Student: The target is a gluconate 2-dehydrogenase subunit 3 family protein from a Gammaproteobacteria bacterium: MSDIISSDLPFTAEQRATLEAVLPMVIPASPDGLMPSAGEVGFLQWMDEFARDAVDAIQITLDRIDQAARESGGSAFAELETAGRQQVIDGLFAGEPRTLRPLTDQVMACYYSHERVLDALGANPGPPFPHGNEVKQADLTLLDPVRERGKIWRDA

The starting design is an 88-residue minibinder: QSRIEEVIESAAKNVENLPPFRRFIFLETVKFFLEILQRFLKKNGREFTEETAERLKEIFKVIAELYQGGSINLNEVLLKFLSKFLSS

Folding the sequences together gives this model.
């Protein structure tokens, strides 16, 4: 099931393709299926609900990623194979380490606020849902600094 | 705080030979889990002690070795070790 839900966010088709390609590089899925990738947690929906003020910065990051891919590999980032994508990201991080921060900050905030991820965090080593949703409600305040860190970065 | 920064610095040394992006992702994941741990301890009236910091350094060293091997999902391994630590 695609986690890209239609919204009125201003991401272009190219920016969306770049985003889909880079999200699992930030947080890959676990081999055993217990943990989703960052591409599987509804990132655009989360941004629409909680982080609209970060959209401009993330668009700039996505454009820079795609520009670097075209400069180094002659193709859009999403058209590169995994090794090519890794080289682009490594090069950007080595030369412009702050360029990726707007994206990674929001991806981390989204991922660790996602219900499936919170259930895994609250259920270890037990079943995924040991107390229904009680742990999720009690533990959501644990994420306040992560969500505010994203806002603080944007305001600074 | 100083103890959390020491754990982060120790974890950074453990992965200093990784490509910069992988190293960055490892450290951001460590920082996130330390924030959760710190809030959990505070909510339950427990302190982030020096013994806790030393145990976490050892745990993150093992996790860093596994992560460098390329065979793990970092979050899955961190959840396993931290849940065991929190239940003790």
């Amino acid at each position: 099931m695609s986690d890209i839900i239609s919204s009125d966010l201003p991401f272009t088709a190219e920016q969306r393709a770049t985003l889909e390609a880079v999200l699992p590089m930030v947080i890959p899925a676990s081999p055993d299926g217990l943990m989703p990738s960052a591409g599987e947690v509804g990132f655009l929906q989360w941004m629409d609900e909680f982080a609209r003020d970060a959209v401009d910065a993330i668009q700039i990051t996505l454009d820079r990623i795609d520009q670097a891919a075209r400069e180094s590999g002659g193709s859009a980032f999403a058209e590169l194979e995994t090794a090519g994508r890794q080289q682009v990201i490594d090069g950007l991080f080595a030369g412009e380490p702050r360029t990726l921060r707007p994206l990674t900050d929001q991806v981390m905030a989204c991922y660790y606020s996602h219900e499936r991820v919170l259930d895994a965090l609250g259920a270890n080593p037990g079943p995924p849902f040991p107390h229904g949703n009680e742990v999720k409600q009690a533990d959501l305040t644990l994420l306040d600094p992560v969500r505010e860190r994203g806002k603080i970065w944007r305001d600074a | 705080q100083s103890r959390i920064e020491e754990v982060i610095e120790s974890a950074a040394k453990n992965v200093e030979n990784l490509p910069p992006f992988r190293r960055f992702i490892f450290l951001e994941t460590v920082k996130f889990f330390l924030e959760i741990l710190q809030r959990f301890l505070k909510k339950n009236g427990r302190e982030f002690t020096e013994e806790t910091a030393e145990r976490l350094k050892e745990i993150f060293k093992v996790i860093a070795e596994l992560y460098q091997g390329g065979s793990i999902n970092l979050n899955e391994v961190l959840l396993k070790f931290l849940s065991k630590f929190l239940s003790s």

How does it sit?

Tutor: Every structure and binding effect here is predicted, and none is measured. On the binder's second helix, P20, F21 and F24 gather around target F93, E28 forms a salt bridge with target R101, and F32 and F33 lie against target Y112. Binder N73, in a loop, hydrogen-bonds to the backbone of target P28. On the fourth helix, N75 hydrogen-bonds to target Y112 and L79 meets target L121.

Student: What do the binder mutations K43R and S71N do in the first trial?

Tutor: Predicted binding is stronger, and this becomes the current lead. Neither old residue had a steady contact. R43, on helix 2, forms a salt bridge with target D139 and touches L142, while N71, in the loop, hydrogen-bonds to the backbone of target M25 and rests on P28. The pose shifts and binder E28 loses its salt bridge. The longer reach of either new side chain could explain the gain.

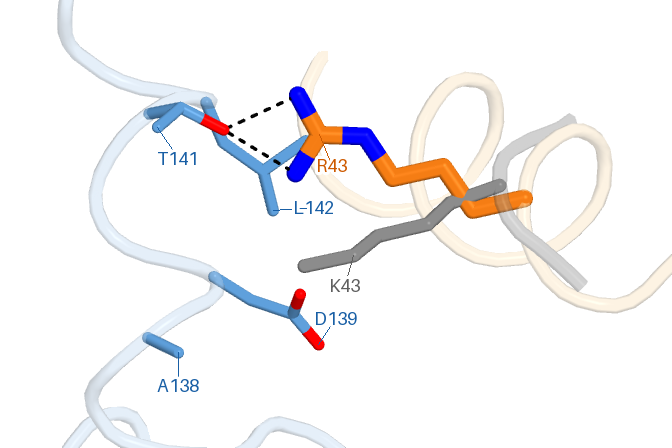
K43R near target D139 and L142, with the old side chain gray, the new one orange and target residues blue. Throughout, dashed lines are the polar contacts of just the one model drawn; only those that persist from model to model count as bonds in the text.

Student: What about F21L, R39K and L79T?

Tutor: That ranks worse than the current lead, with no reliable pose. In the lead, F21 sits against target I89, F93 and L100, R39 hydrogen-bonds to the backbone of target L142, and L79 touches target A120, L121 and F129. Each replacement is smaller and might weaken those contacts.

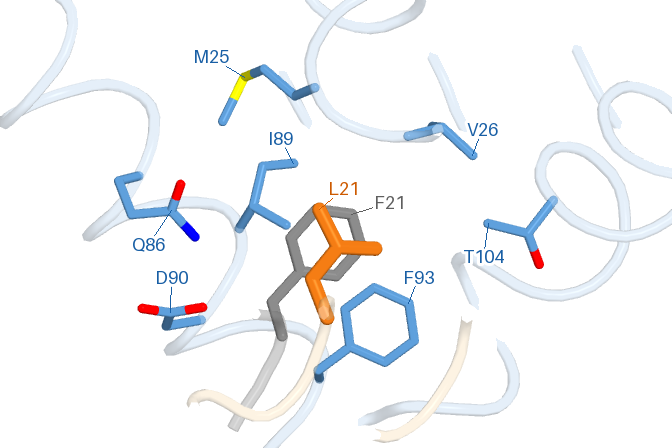
F21L near target I89, F93 and T104.

Student: And L79Y with L86F, both on helix 4?

Tutor: Computed binding is about the same, so neither is kept. The pose shifts, and Y79 retains target A120 but loses L121 and F129. Position 86 has no steady contact either way. The contacts don't explain why that loss costs so little.

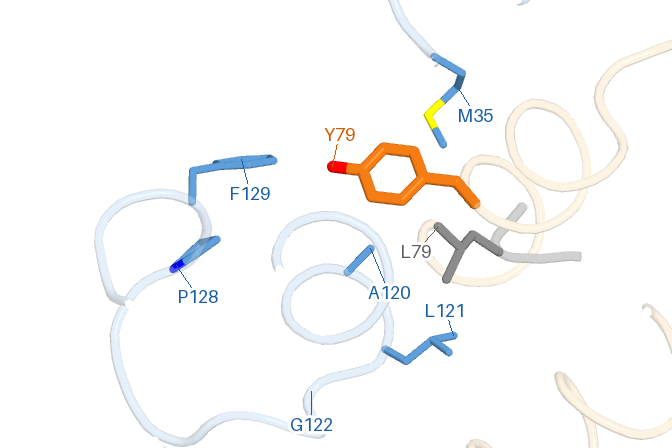
L79Y near target A120, L121 and F129.

Student: Next come R39M, E76K and L79F.

Tutor: The variant scores below the current lead, and its placement is uncertain. Binder E76 sits near target D32, both negative, so lysine looks attractive. But methionine cannot make R39's side-chain hydrogen bond, and F79 changes the shape offered to target L121. Any benefit from the charge swap could be masked.

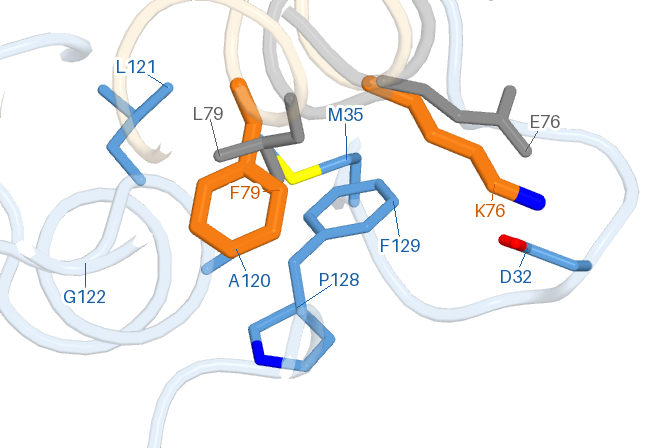
E76K and L79F near target D32, L121 and F129.

Student: How do E28D, I36T and F40S fare on helix 2?

Tutor: They are expected to reduce affinity, and no dependable pose emerges. D28 keeps the negative charge that E28 holds near target D105. I36 only grazed target Y112 and L142, and F40 had no steady contact. Threonine and serine may destabilize the helix, though that is an inference.

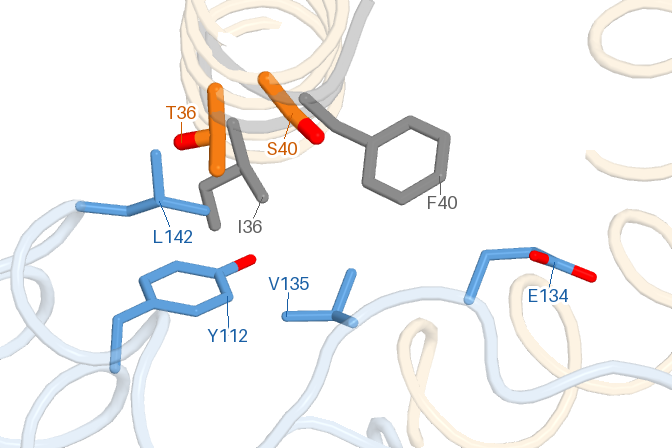
I36T and F40S near target Y112, V135 and L142.

Student: What happens with E28R, T29L and L79F?

Tutor: Computed binding goes down, without a trustworthy pose. Arginine could complement target D105, but might also repel R101. Binder T29 only brushed target M108 and Y112. L79F has now appeared in two worse variants, but never alone, and the similar tyrosine was tolerated, so the cause stays open.

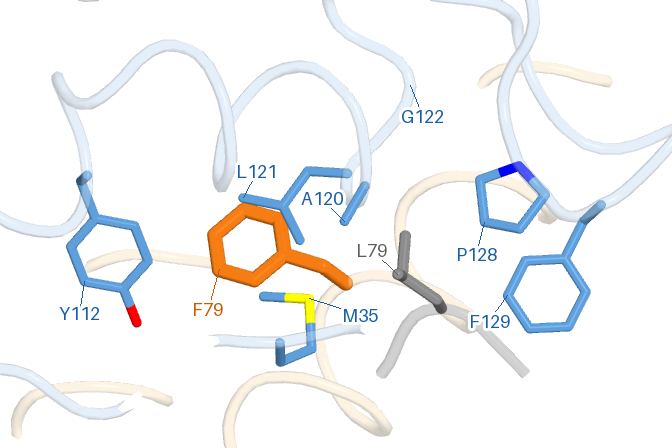
L79F near target A120, L121 and F129.

Student: And F21V alone?

Tutor: It ranks far worse, and the binder has no convincing placement. This time one mutation is responsible. Valine probably cannot fill the space the ring occupies against target I89, F93 and L100, and it is less comfortable in a helix.

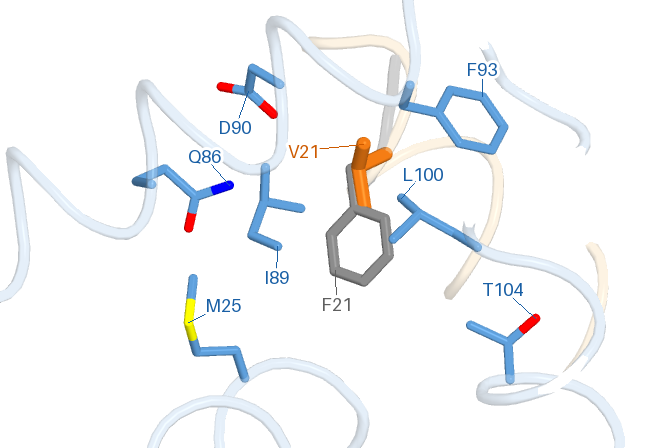
F21V near target I89, F93 and L100.

Student: What about F21N with L86T?

Tutor: Predicted binding is much weaker, again with no settled pose. Asparagine would offer a small polar group to that same greasy patch. Binder L86 had no steady target contact, so position 21 is the likelier cause, though it isn't isolated here.

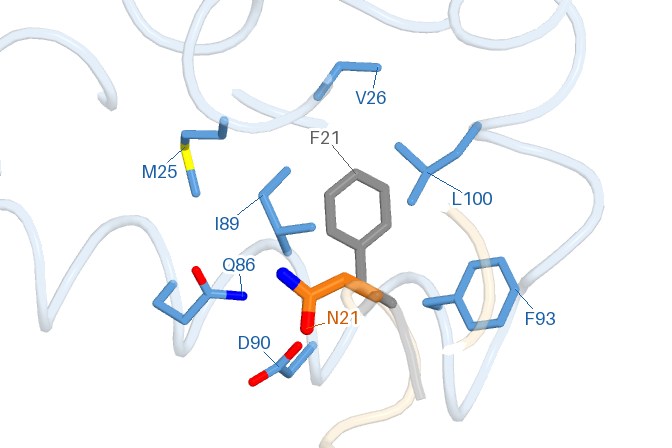
F21N near target I89, F93 and L100.

Student: Now T29I, E76Y and F81L?

Tutor: The ranking hardly changes, and the current lead stays. Y76 replaces a like-charge pairing with a hydrogen bond to target D32 and lies against S30, L34 and M35. I29 settles on target M108, while L81, like F81, has no steady contact. In the shifted pose, binder F21 reaches target T104 and binder I25 reaches M108. Why these gains bring no advantage is unclear.

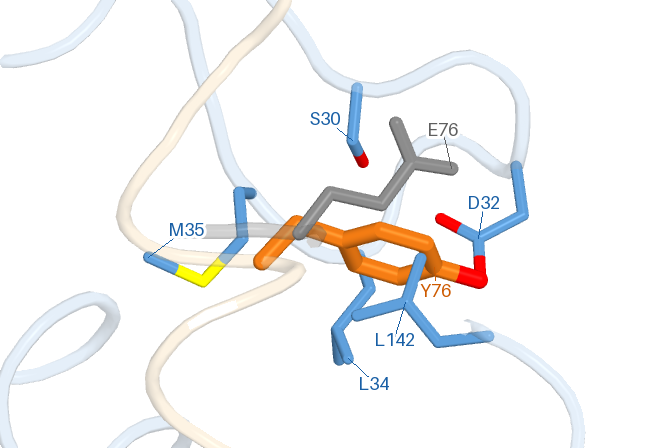
E76Y near target S30, D32, L34 and M35.

Student: What does F32N do on helix 2?

Tutor: It scores far above the current lead and replaces it. F32 lay against target M108 and Y112, whereas N32 touches only Y112. The pose shifts, and binder I25 and E28 now meet M108. Perhaps the bulky ring kept the helix from seating well. I25 also reached M108 in the previous trial, so that contact alone is unlikely to explain the gain.

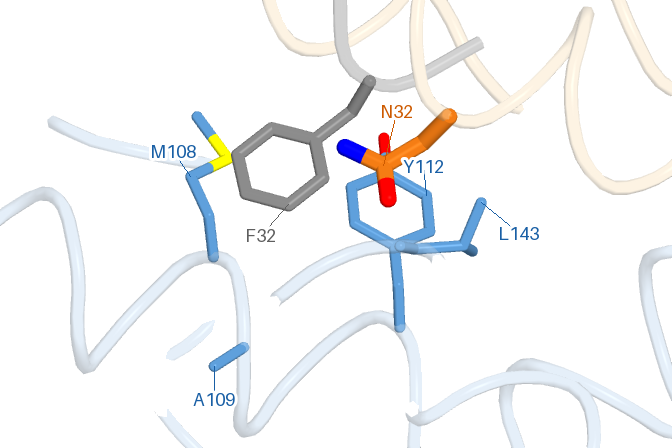
F32N near target M108 and Y112.

Student: Then P19T, F21W and F24Y?

Tutor: These are expected to enhance affinity, and all are carried forward. W21 keeps target V26, I89 and F93, trading M25 for T104. Y24 retains the old ring's contacts with target F93, R101 and T104, and adds hydrogen bonds to T104 and to D105, including its backbone. Loop residue 19, previously without steady contact, now grazes target D90. As the pose shifts, binder I25 leaves target M108 and binder L79 leaves A120. The added hydroxyl and larger ring plausibly help, but neither is tested alone.

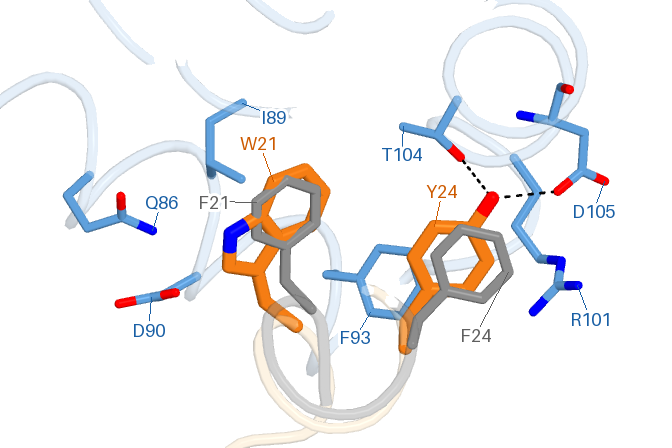
F21W and F24Y near target I89, F93, T104 and D105.

Student: How about Q38R, R43N and N75Q?

Tutor: Predicted binding is essentially unchanged, so they are dropped. Position 38 has no steady contact either way. R43, by now hydrogen-bonded to the backbone of target A123, loses that link as asparagine. The longer Q75 keeps target M35 and the hydrogen bond to Y112, and rests on I27 and Y111 instead of Y112. Either amide seems to serve there.

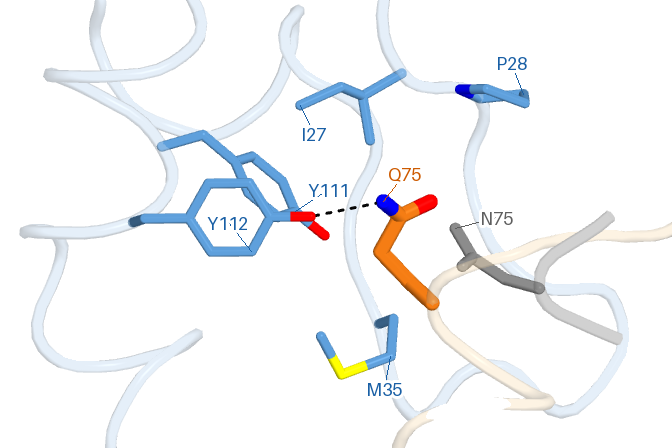
N75Q near target I27, M35, Y111 and Y112.

Student: And W21Y, Y24N and E76N?

Tutor: Computed binding goes down sharply, and no pose is reliable. N24 gives up the ring against target F93 and is probably too short for Y24's hydrogen bonds. Y21 remains aromatic but brings a hydroxyl to a nonpolar patch. N76 removes the charge near target D32, yet any benefit is hidden.

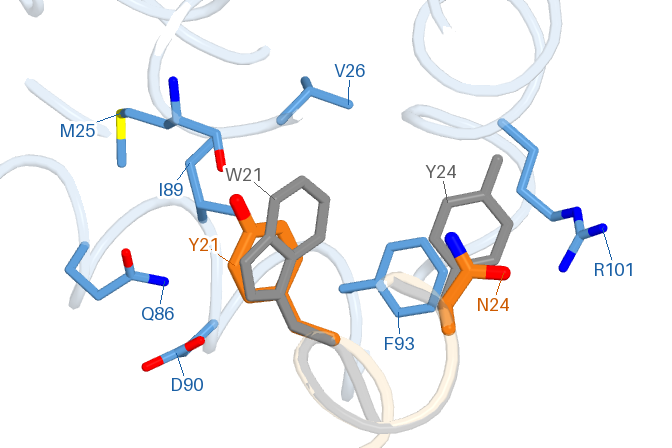
W21Y and Y24N near target I89, F93 and R101.

Student: What of I25P with N75L?

Tutor: The pair ranks far worse, leaving the placement in doubt. I25 touched target V26 from within helix 2, which proline is likely to distort. Leucine cannot make N75's hydrogen bond to target Y112. Either could account for the drop.

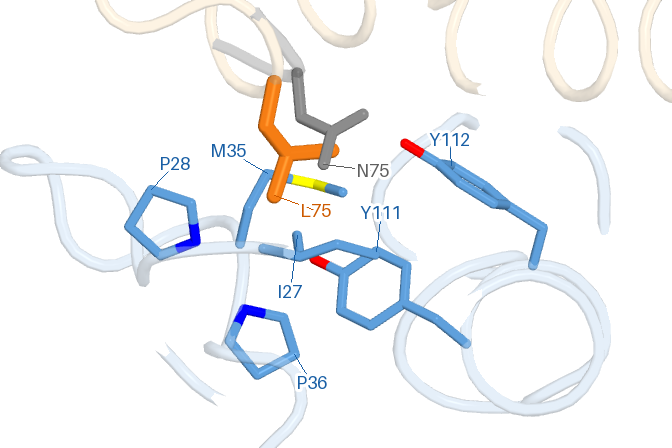
N75L near target M35, Y111 and Y112.

Student: And K31R, I72V and L82A?

Tutor: This variant scores above the current lead and takes its place. Positions 31, on helix 2, and 72, in the loop, have no steady contact before or after. On helix 4, A82 gives up L82's contact with target L121. The pose shifts: binder N75 gains a hydrogen bond to target Y111 and stops leaning on Y112, while binder E76 eases off target D32. Trimming side chains may allow better seating, but the credit can't be divided.

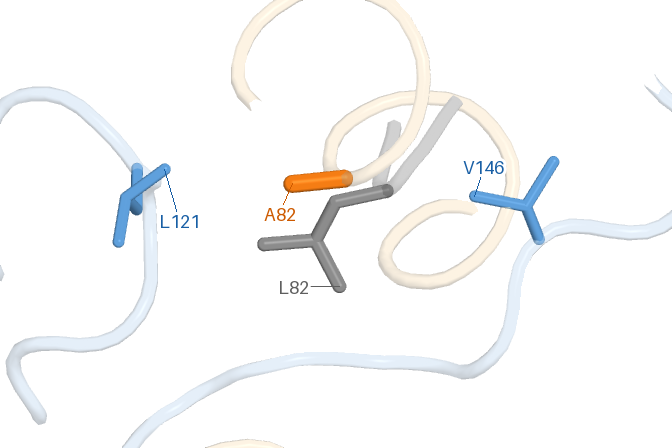
L82A near target L121 and V146.

Student: Which design comes out best overall?

Tutor: That last one, which ranks far better than the start and has a confidently predicted interface. It carries P19T, F21W, F24Y, K31R, F32N, K43R, S71N, I72V and L82A: QSRIEEVIESAAKNVENLTPWRRYIFLETVRNFLEILQRFLKRNGREFTEETAERLKEIFKVIAELYQGGNVNLNEVLLKFASKFLSS

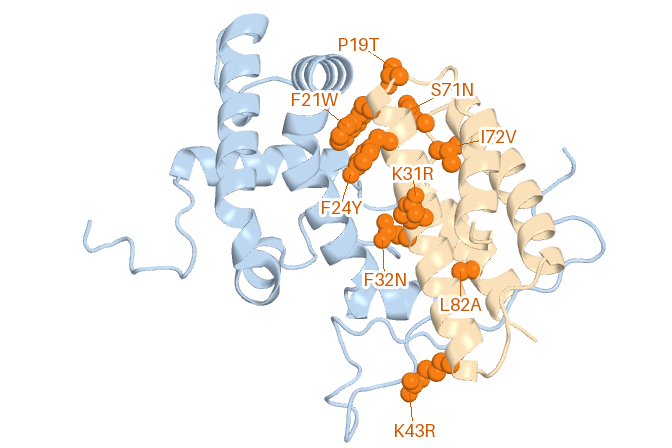
The final complex, with the target pale blue, the binder pale orange and side chains that differ from the start as orange spheres.

Student: So what does this target want from a binder?

Tutor: The predictions favor a large nonpolar ring at binder position 21, against target V26, I89 and F93, and tyrosine at 24, lying on F93 and hydrogen-bonding to T104 and D105. At 32, beside target Y112, they strongly prefer asparagine to phenylalanine.

In the final model, binder I25 covers target V26 and M108, I36 meets Y112 and L118, and L79 and L86 rest on L121. Amides supply the polar anchors: binder N73 to the backbone of target P28 and A29, and N75 to Y111 and Y112.

The predictions argue against small side chains at 21 and, less directly, against losing the ring at 24, proline at 25 or leucine at 75. Binder E28 and E76 still sit near like charges, but no variant changing them ranks better, and extra contacts alone do not guarantee stronger predicted binding.